The surface this binder covers on RelE, a bacterial addiction module toxin, consists of a strand near the start of the chain, the loop after it, and neighbouring helices that expose hydrophobic side chains among charged ones. The binder is a nanobody, numbered sequentially along its chain. All structures and outcomes here are model predictions, untested by experiment.

Target sequence: MKVTFAAGASGRSYFEKFIEGLSVQDRAVVLAVFKDIQDHGFDAKGCEFRPIEGKLWEIKIRAPTGGYRFFYAMFATGHIHVLHSYKKQGRKAPVKELEVARKRLREDLGHEK

Starting nanobody: QVQLQESGGGLVQPGGSLRLSCSASGSSFIVLTFGWYRQALGKQRELVANISLDGKTNYIDSVKGRFTISRDNAKNMVYLQMNSLKPEDTAVYFCNAEAVTIRGEFEFGDYWGQGTQVTVSS

Structure prediction before any mutation:
Amino acid sequence: MKVTFAAGASGRSYFEKFIEGLSVQDRAVVLAVFKDIQDHGFDAKGCEFRPIEGKLWEIKIRAPTGGYRFFYAMFATGHIHVLHSYKKQGRKAPVKELEVARKRLREDLGHEK
Amino acid sequence: QVQLQESGGGLVQPGGSLRLSCSASGSSFIVLTFGWYRQALGKQRELVANISLDGKTNYIDSVKGRFTISRDNAKNMVYLQMNSLKPEDTAVYFCNAEAVTIRGEFEFGDYWGQGTQVTVSS
């Protein structure tokens, strides 16, 4: 599975910035799961894949200090593009996080990207 | 894109100590696992010890209790403290990093240093 990340104008991915903000314990778990996704695709362990809306899907990862969510889209067979990362707070997914993912999906899937 | 530089090798008498260091440098990378491997003349390279990002360690039986691996995540450094050295510890010691680069694409890679000679002469 090819895994790519949405990035800002500097070229630095939003995922990289998010990962740097995690505790070392949680960072280790998240990175290990993404390696397993790269190696095993949707058969990866330690995560769940959930449809959200349209092309948007969600990867759910439980880590030592909390739950993490990663909005992604399939850009091609065998290629996921991670759009937005956040730490789950409470029972409801924040509308703000979903709107960030929608915006980045439009930007990165843009007709002439 | 990750470069490794070892230091701290040398000649030491049996029972002596050495501390190996290895620095990892590059952009947009995270080392998941640092390892020390060694290769004696005429033998295959073998794992000596490794340490994960969250600090879990593994050692081969022949070095347990004598060698200690540690890492400094802020500096991207890994260390091998070698105590009670024996002639059979004589080898070239290699730093290894299993790292991920996360600039645009998630890429997993294995990176190796050039090696540092450790000689324990009787």

The nanobody's CDR3 loop runs along the target strand, while CDR1 and CDR2 meet the helices. Each mutant is built from, and compared with, the best design so far: the incumbent.

What happens when the binder's Phe106 goes to Ile? This CDR3 residue packs against target Val3, Phe5, Phe34, Lys35 and Gln38, and its backbone hydrogen-bonds to Val3 and Gln38. Computed binding goes down sharply, and no reliable pose emerges. A short, branched side chain probably cannot fill the space between strand and helix as the ring does.

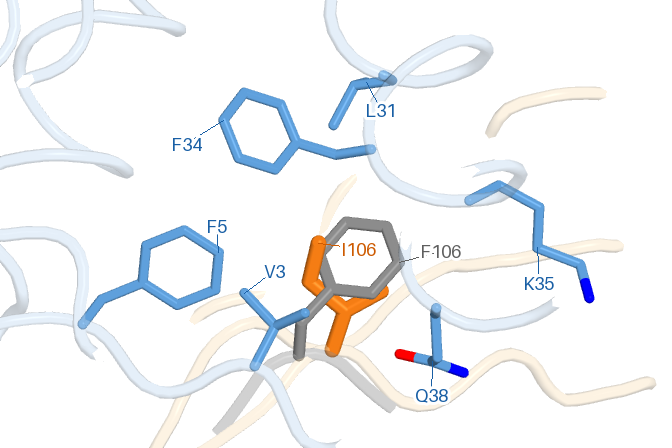
Phe106 to Ile near target Val3, Phe5 and Phe34, with the old side chain gray, the new one orange and target residues blue. Dashes in these pictures mark polar contacts in a single prediction; the text follows the consensus of the predictions, so the two can differ.

How does Phe106 to Asn fare in that same pocket? Predicted affinity decreases greatly, leaving the binder's placement uncertain. A small polar amide is likely a poor partner for the target's valine and phenylalanines.

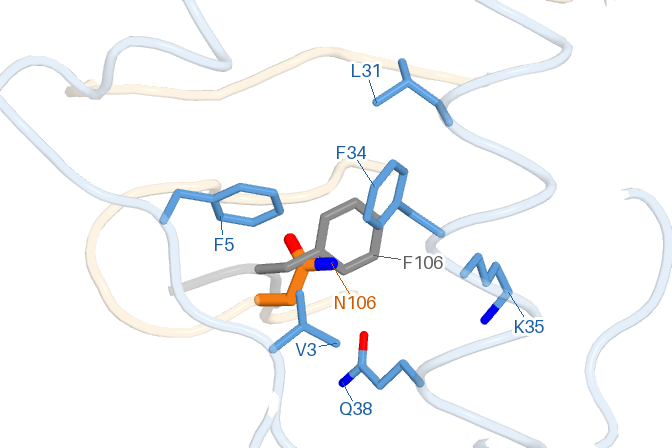
Phe106 to Asn beside target Val3, Phe5 and Phe34.

What about Phe106 to Leu together with Ser28 to Asp, in CDR1, where the serine hydrogen-bonds to target Glu16? Computed binding goes down, with no trustworthy pose. Aspartate may repel the glutamate and leucine may underfill the pocket, but this pair cannot separate the two effects.

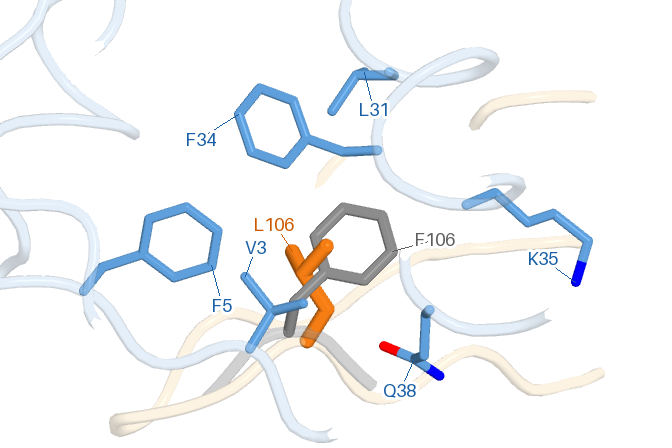
Phe106 to Leu with target Val3, Phe5 and Lys35.

Suppose Phe106 to Asp comes with Ile102 to Ala? Ile102, also in CDR3, packs on target Phe5, Phe15 and Glu16, and its backbone bonds to Ser13. Predicted affinity decreases steeply and the pose is unresolved. Burying a charge and stripping away hydrophobic surface could each be responsible.

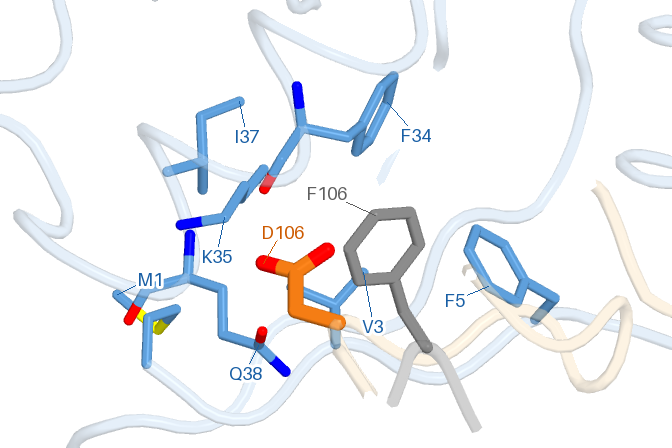
Phe106 to Asp, overlaid on the earlier design's pose, near target Val3, Phe5 and Phe34.

Over in CDR2, what does Leu53 to Phe do? The leucine rests on Val24, Arg27 and Ala28 of a target helix. Computed binding goes far down, and no convincing complex forms. The larger, rigid ring may not fit where leucine lies against the helix.

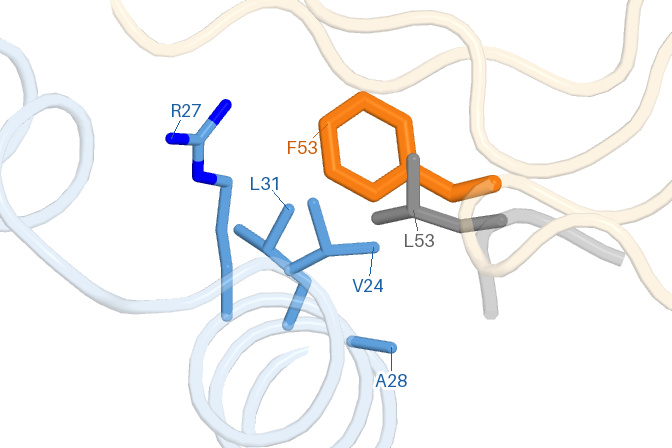
Leu53 to Phe facing target Val24, Arg27 and Ala28.

And Arg103 to Ser, at a CDR3 position that only grazes target Gly11? Predicted affinity is essentially unchanged. Serine brushes Gly11, Ser13 and Glu16, suggesting that the long, charged side chain contributes little here. The incumbent keeps its arginine.

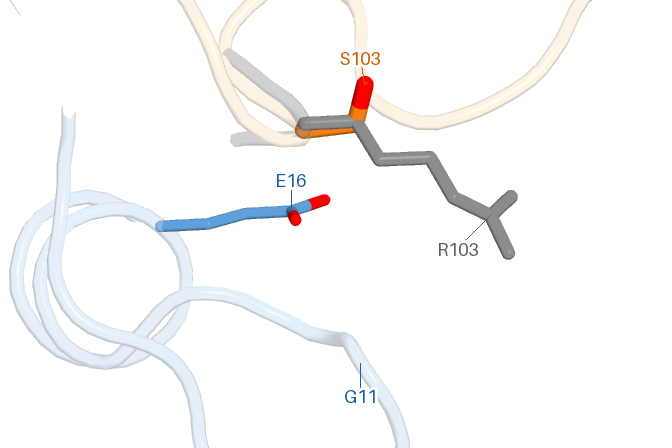
Arg103 to Ser near target Gly11 and Glu16.

What follows from Ile102 to Val, one carbon fewer against target Phe5, Phe15 and Glu16? Computed binding goes up, and this mutant becomes the incumbent. Valine retains all that packing and the backbone bond to Ser13. The contacts alone do not explain the gain, though the smaller hydrophobic group may settle in more easily.

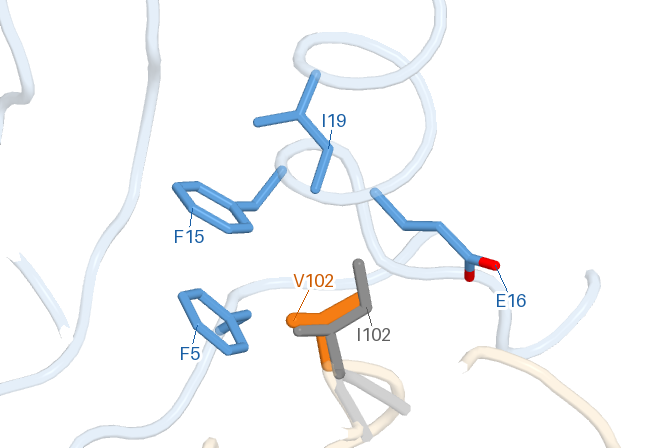
Ile102 to Val against target Phe5, Phe15 and Glu16.

Now what if Val102 to Pro joins Phe106 to Ile, changing both residues that pack on target Phe5? There is a large decrease in predicted affinity, without a dependable pose. Proline constrains the backbone and lacks an amide hydrogen, but Ile106 was already costly alone, so proline's share is unknown.

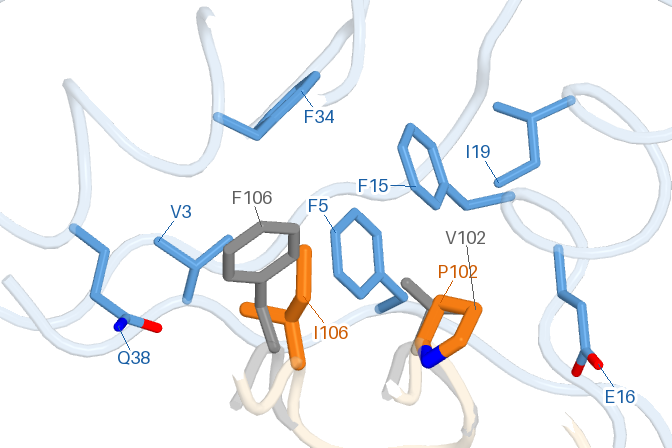
Phe106 to Ile and Val102 to Pro among target Val3, Phe5, Phe15 and Phe34.

Where does Gly104 to Trp lead? This CDR3 glycine pairs with target Phe5 through a backbone hydrogen bond. Predicted affinity increases, and the tryptophan is carried forward. The pairing survives, and the ring packs on target Gly11, whose lack of a side chain presumably leaves room for a flat partner. Elsewhere, the binder's Arg103 gains a backbone bond to Ser13, while Ser28 loses its bond to Glu16.

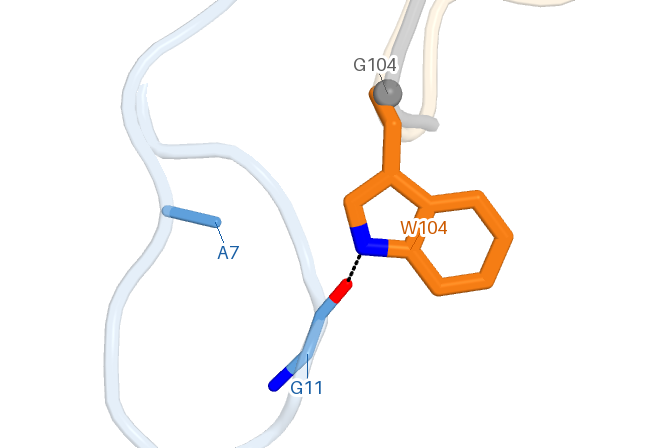
Gly104 to Trp beside target Ala7 and Gly11.

How does the site lined by target Phe5, Phe15 and Glu16 respond to Val102 to Thr? Computed binding goes down. Threonine keeps the aromatic contacts and the Ser13 bond but stops packing on Glu16. Although Ser28 regains its bond and Arg103 bonds to the backbone of target Gly11, a hydroxyl replacing a methyl probably suits this greasy spot poorly.

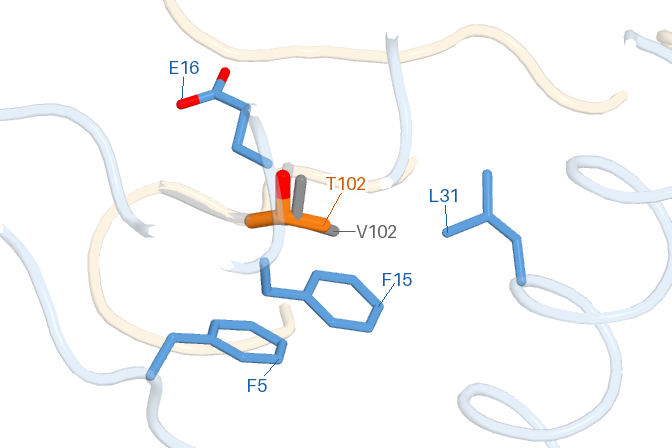
Val102 to Thr near target Phe5, Phe15 and Glu16.

What comes of Phe108 to Tyr, where a CDR3 ring lies against target Lys35? Computed binding stays about level, so phenylalanine remains. Tyrosine packs on the same lysine, and the Ser28 bond reappears. The added hydroxyl seems neither useful nor obstructive.

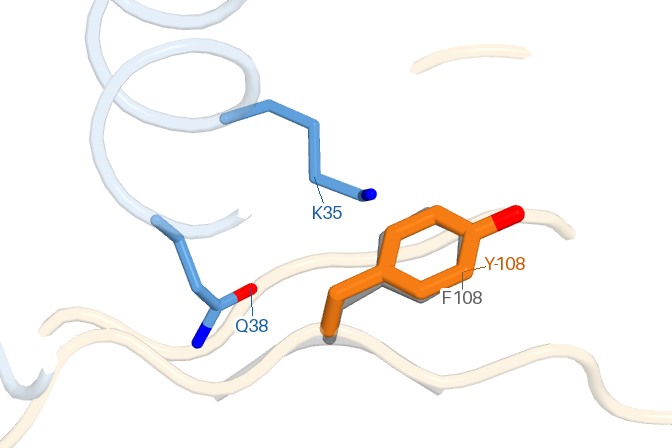
Phe108 to Tyr alongside target Lys35 and Gln38.

Consider Glu105 to Phe: what happens at a CDR3 position that packs on Lys2 and Thr4 of the target strand? Predicted affinity decreases markedly. The ring touches both residues and the Ser28 bond returns, but the binder's Asp54 loses contact with target Ala28. Plausibly this polar face, with its positive lysine, prefers an acid to an exposed hydrophobic group.

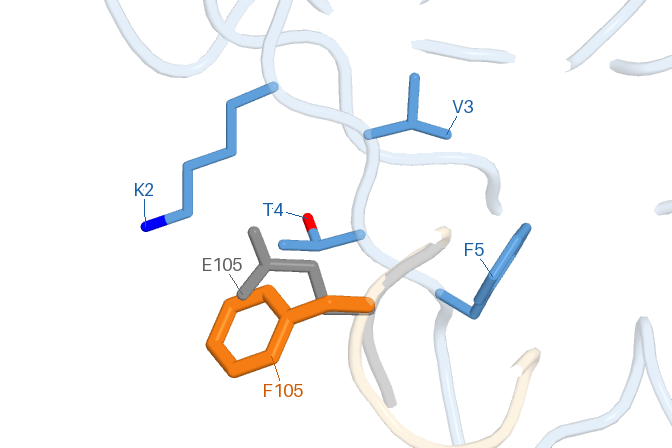
Glu105 to Phe over target Lys2 and Thr4.

What is the effect of Leu32 to Met with Trp104 to Tyr? The CDR1 leucine touches target Leu31, and the tryptophan covers Gly11 while pairing with Phe5. Computed binding goes up, and both mutations enter the incumbent. Methionine reaches target Ala32 as well as Leu31, and tyrosine preserves the tryptophan's contacts while adding a hydrogen bond to the Gly11 backbone. Either or both could account for the gain.

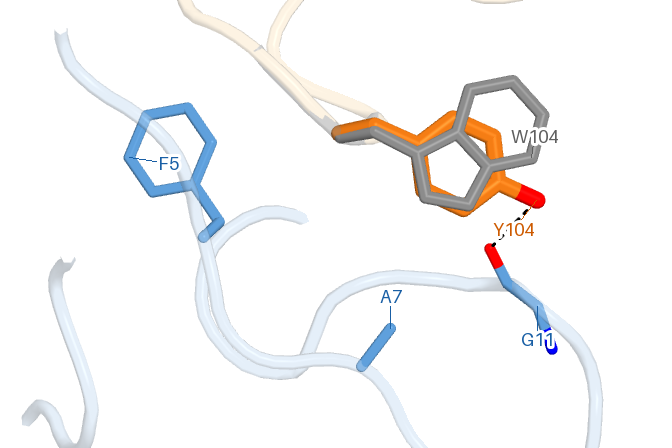
Trp104 to Tyr with target Phe5, Ala7 and Gly11.

How about Arg103 to Lys with Phe106 to Met? The arginine has a backbone bond to target Ser13, and the phenylalanine fills the pocket between strand and helix. Predicted affinity decreases a great deal. Lysine only skims Phe5, Gly11 and Ser13. Methionine keeps its backbone bonds but misses Lys35, and the binder's Met32 leaves Ala32, though the Ser28 bond is back. Earlier mutants make the missing ring the likelier cause, without proving it.

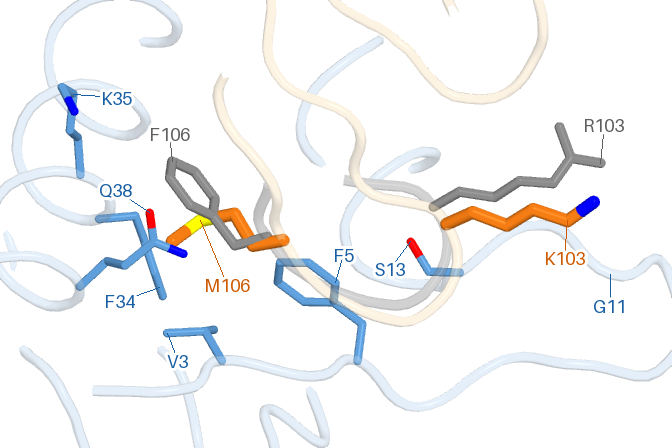
Phe106 to Met and Arg103 to Lys near target Phe5, Ser13, Phe34 and Lys35.

What does Val100 to Ile bring, at a CDR3 position that packs on target Leu31? Computed binding goes down. Isoleucine touches the same leucine, and the Ser28 bond forms again, so the contacts offer no clear explanation. The extra carbon may crowd a spot shared with the binder's Ile30 and Met32.

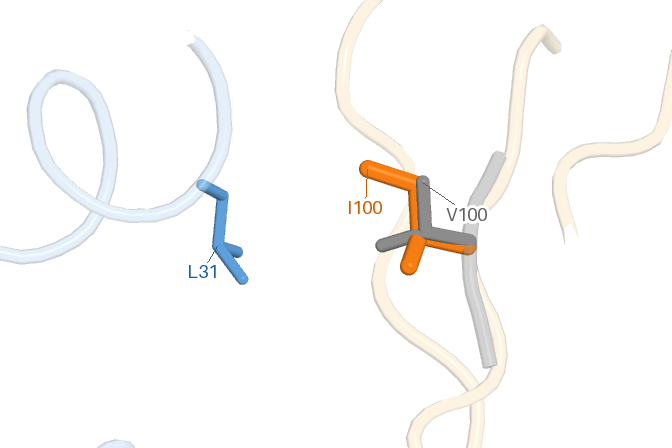
Val100 to Ile against target Leu31.

How does Phe106 to His, one aromatic ring for another, play out between target Val3, Phe5 and Phe34? The decrease in predicted affinity is large, and the binder shifts position. Histidine keeps only the Phe5 contact and loses both backbone bonds. The binder's Met32, Val102 and Arg103 also lose their contacts with Ala32, Phe5 and Ser13, respectively. A smaller, polar ring apparently cannot anchor the loop.

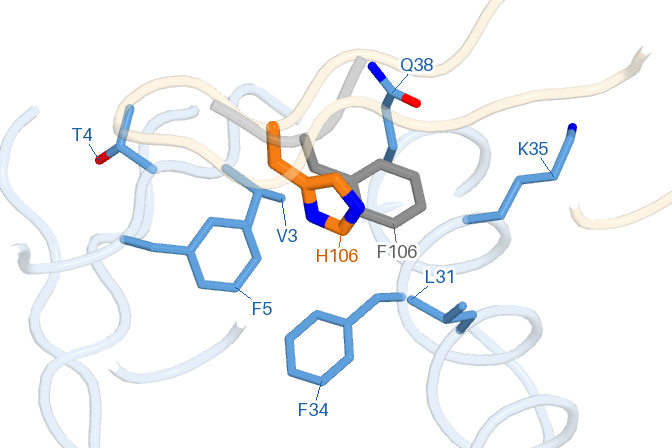
Phe106 to His among target Val3, Phe5, Phe34 and Gln38.

Back in CDR1, what results from Ile30 to Lys, where the isoleucine packs on target Leu31? Computed binding goes down heavily, and no pose can be trusted. Lysine probably spoils a hydrophobic contact while bringing positive charge near the target's Arg27.

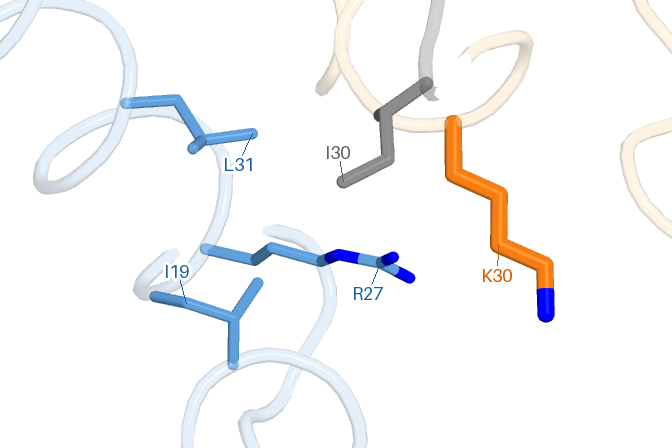
Ile30 to Lys, overlaid on the earlier design's pose, near target Ile19, Arg27 and Leu31.

And what of Phe106 to Leu by itself, in the pocket running from target Val3 to Lys35? Predicted affinity decreases substantially. Leucine holds both backbone bonds and most of the packing but, like methionine, misses Lys35. Again Met32 loses target Ala32 and the Ser28 bond returns. Hydrophobicity alone seems insufficient without the ring's breadth.

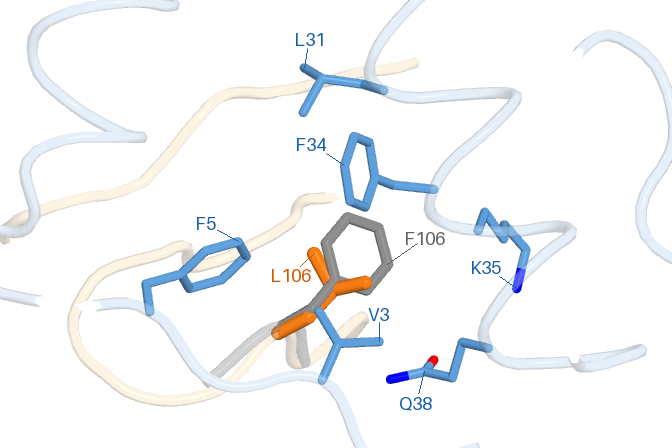
Phe106 to Leu beside target Val3, Phe5, Phe34 and Lys35.

The best design overall carries Leu32 to Met, Ile102 to Val and Gly104 to Tyr, the last by way of tryptophan. Its computed binding is far above that of the start, and its interface is confidently predicted.

Final nanobody: QVQLQESGGGLVQPGGSLRLSCSASGSSFIVMTFGWYRQALGKQRELVANISLDGKTNYIDSVKGRFTISRDNAKNMVYLQMNSLKPEDTAVYFCNAEAVTVRYEFEFGDYWGQGTQVTVSS

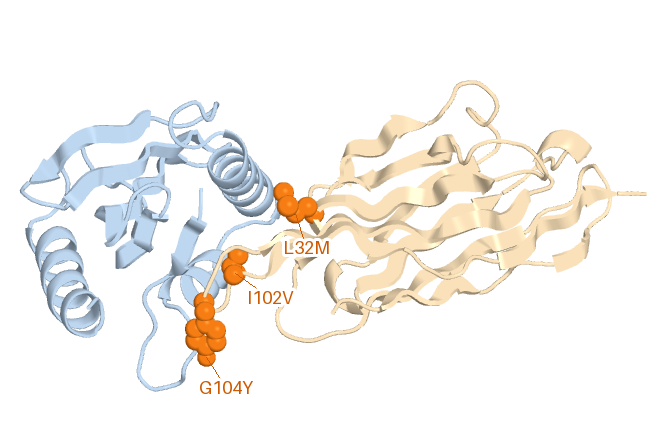
The final complex, with the target pale blue, the binder pale orange and side chains that differ from the start as orange spheres.

What, then, does this target want? The predictions favor a CDR3 that pairs its backbone with target Val3 and Phe5 and places Phe106 between strand and helix. Every mutant lacking that phenylalanine fares worse, whether the replacement is aliphatic, polar or charged. They also favor a small hydrophobic valine at binder position 102, an aromatic ring at 104 over target Gly11, and glutamate at 105 beside Lys2. Along the helix bearing target Leu31, the preferred binder residues are Ile30, Leu53 and Val100, with Met32 supported only in combination with Tyr104.

The models argue against extra bulk at binder positions 53 and 100, lysine at 30, threonine at 102 and phenylalanine at 105. Serine at 103 and tyrosine at 108 are tolerated without benefit. The bond from binder Ser28 to target Glu16 appears dispensable, since it returns in several poorer mutants and is absent from the best. Here the predictions favor well-fitted hydrophobic side chains around an intact backbone pairing.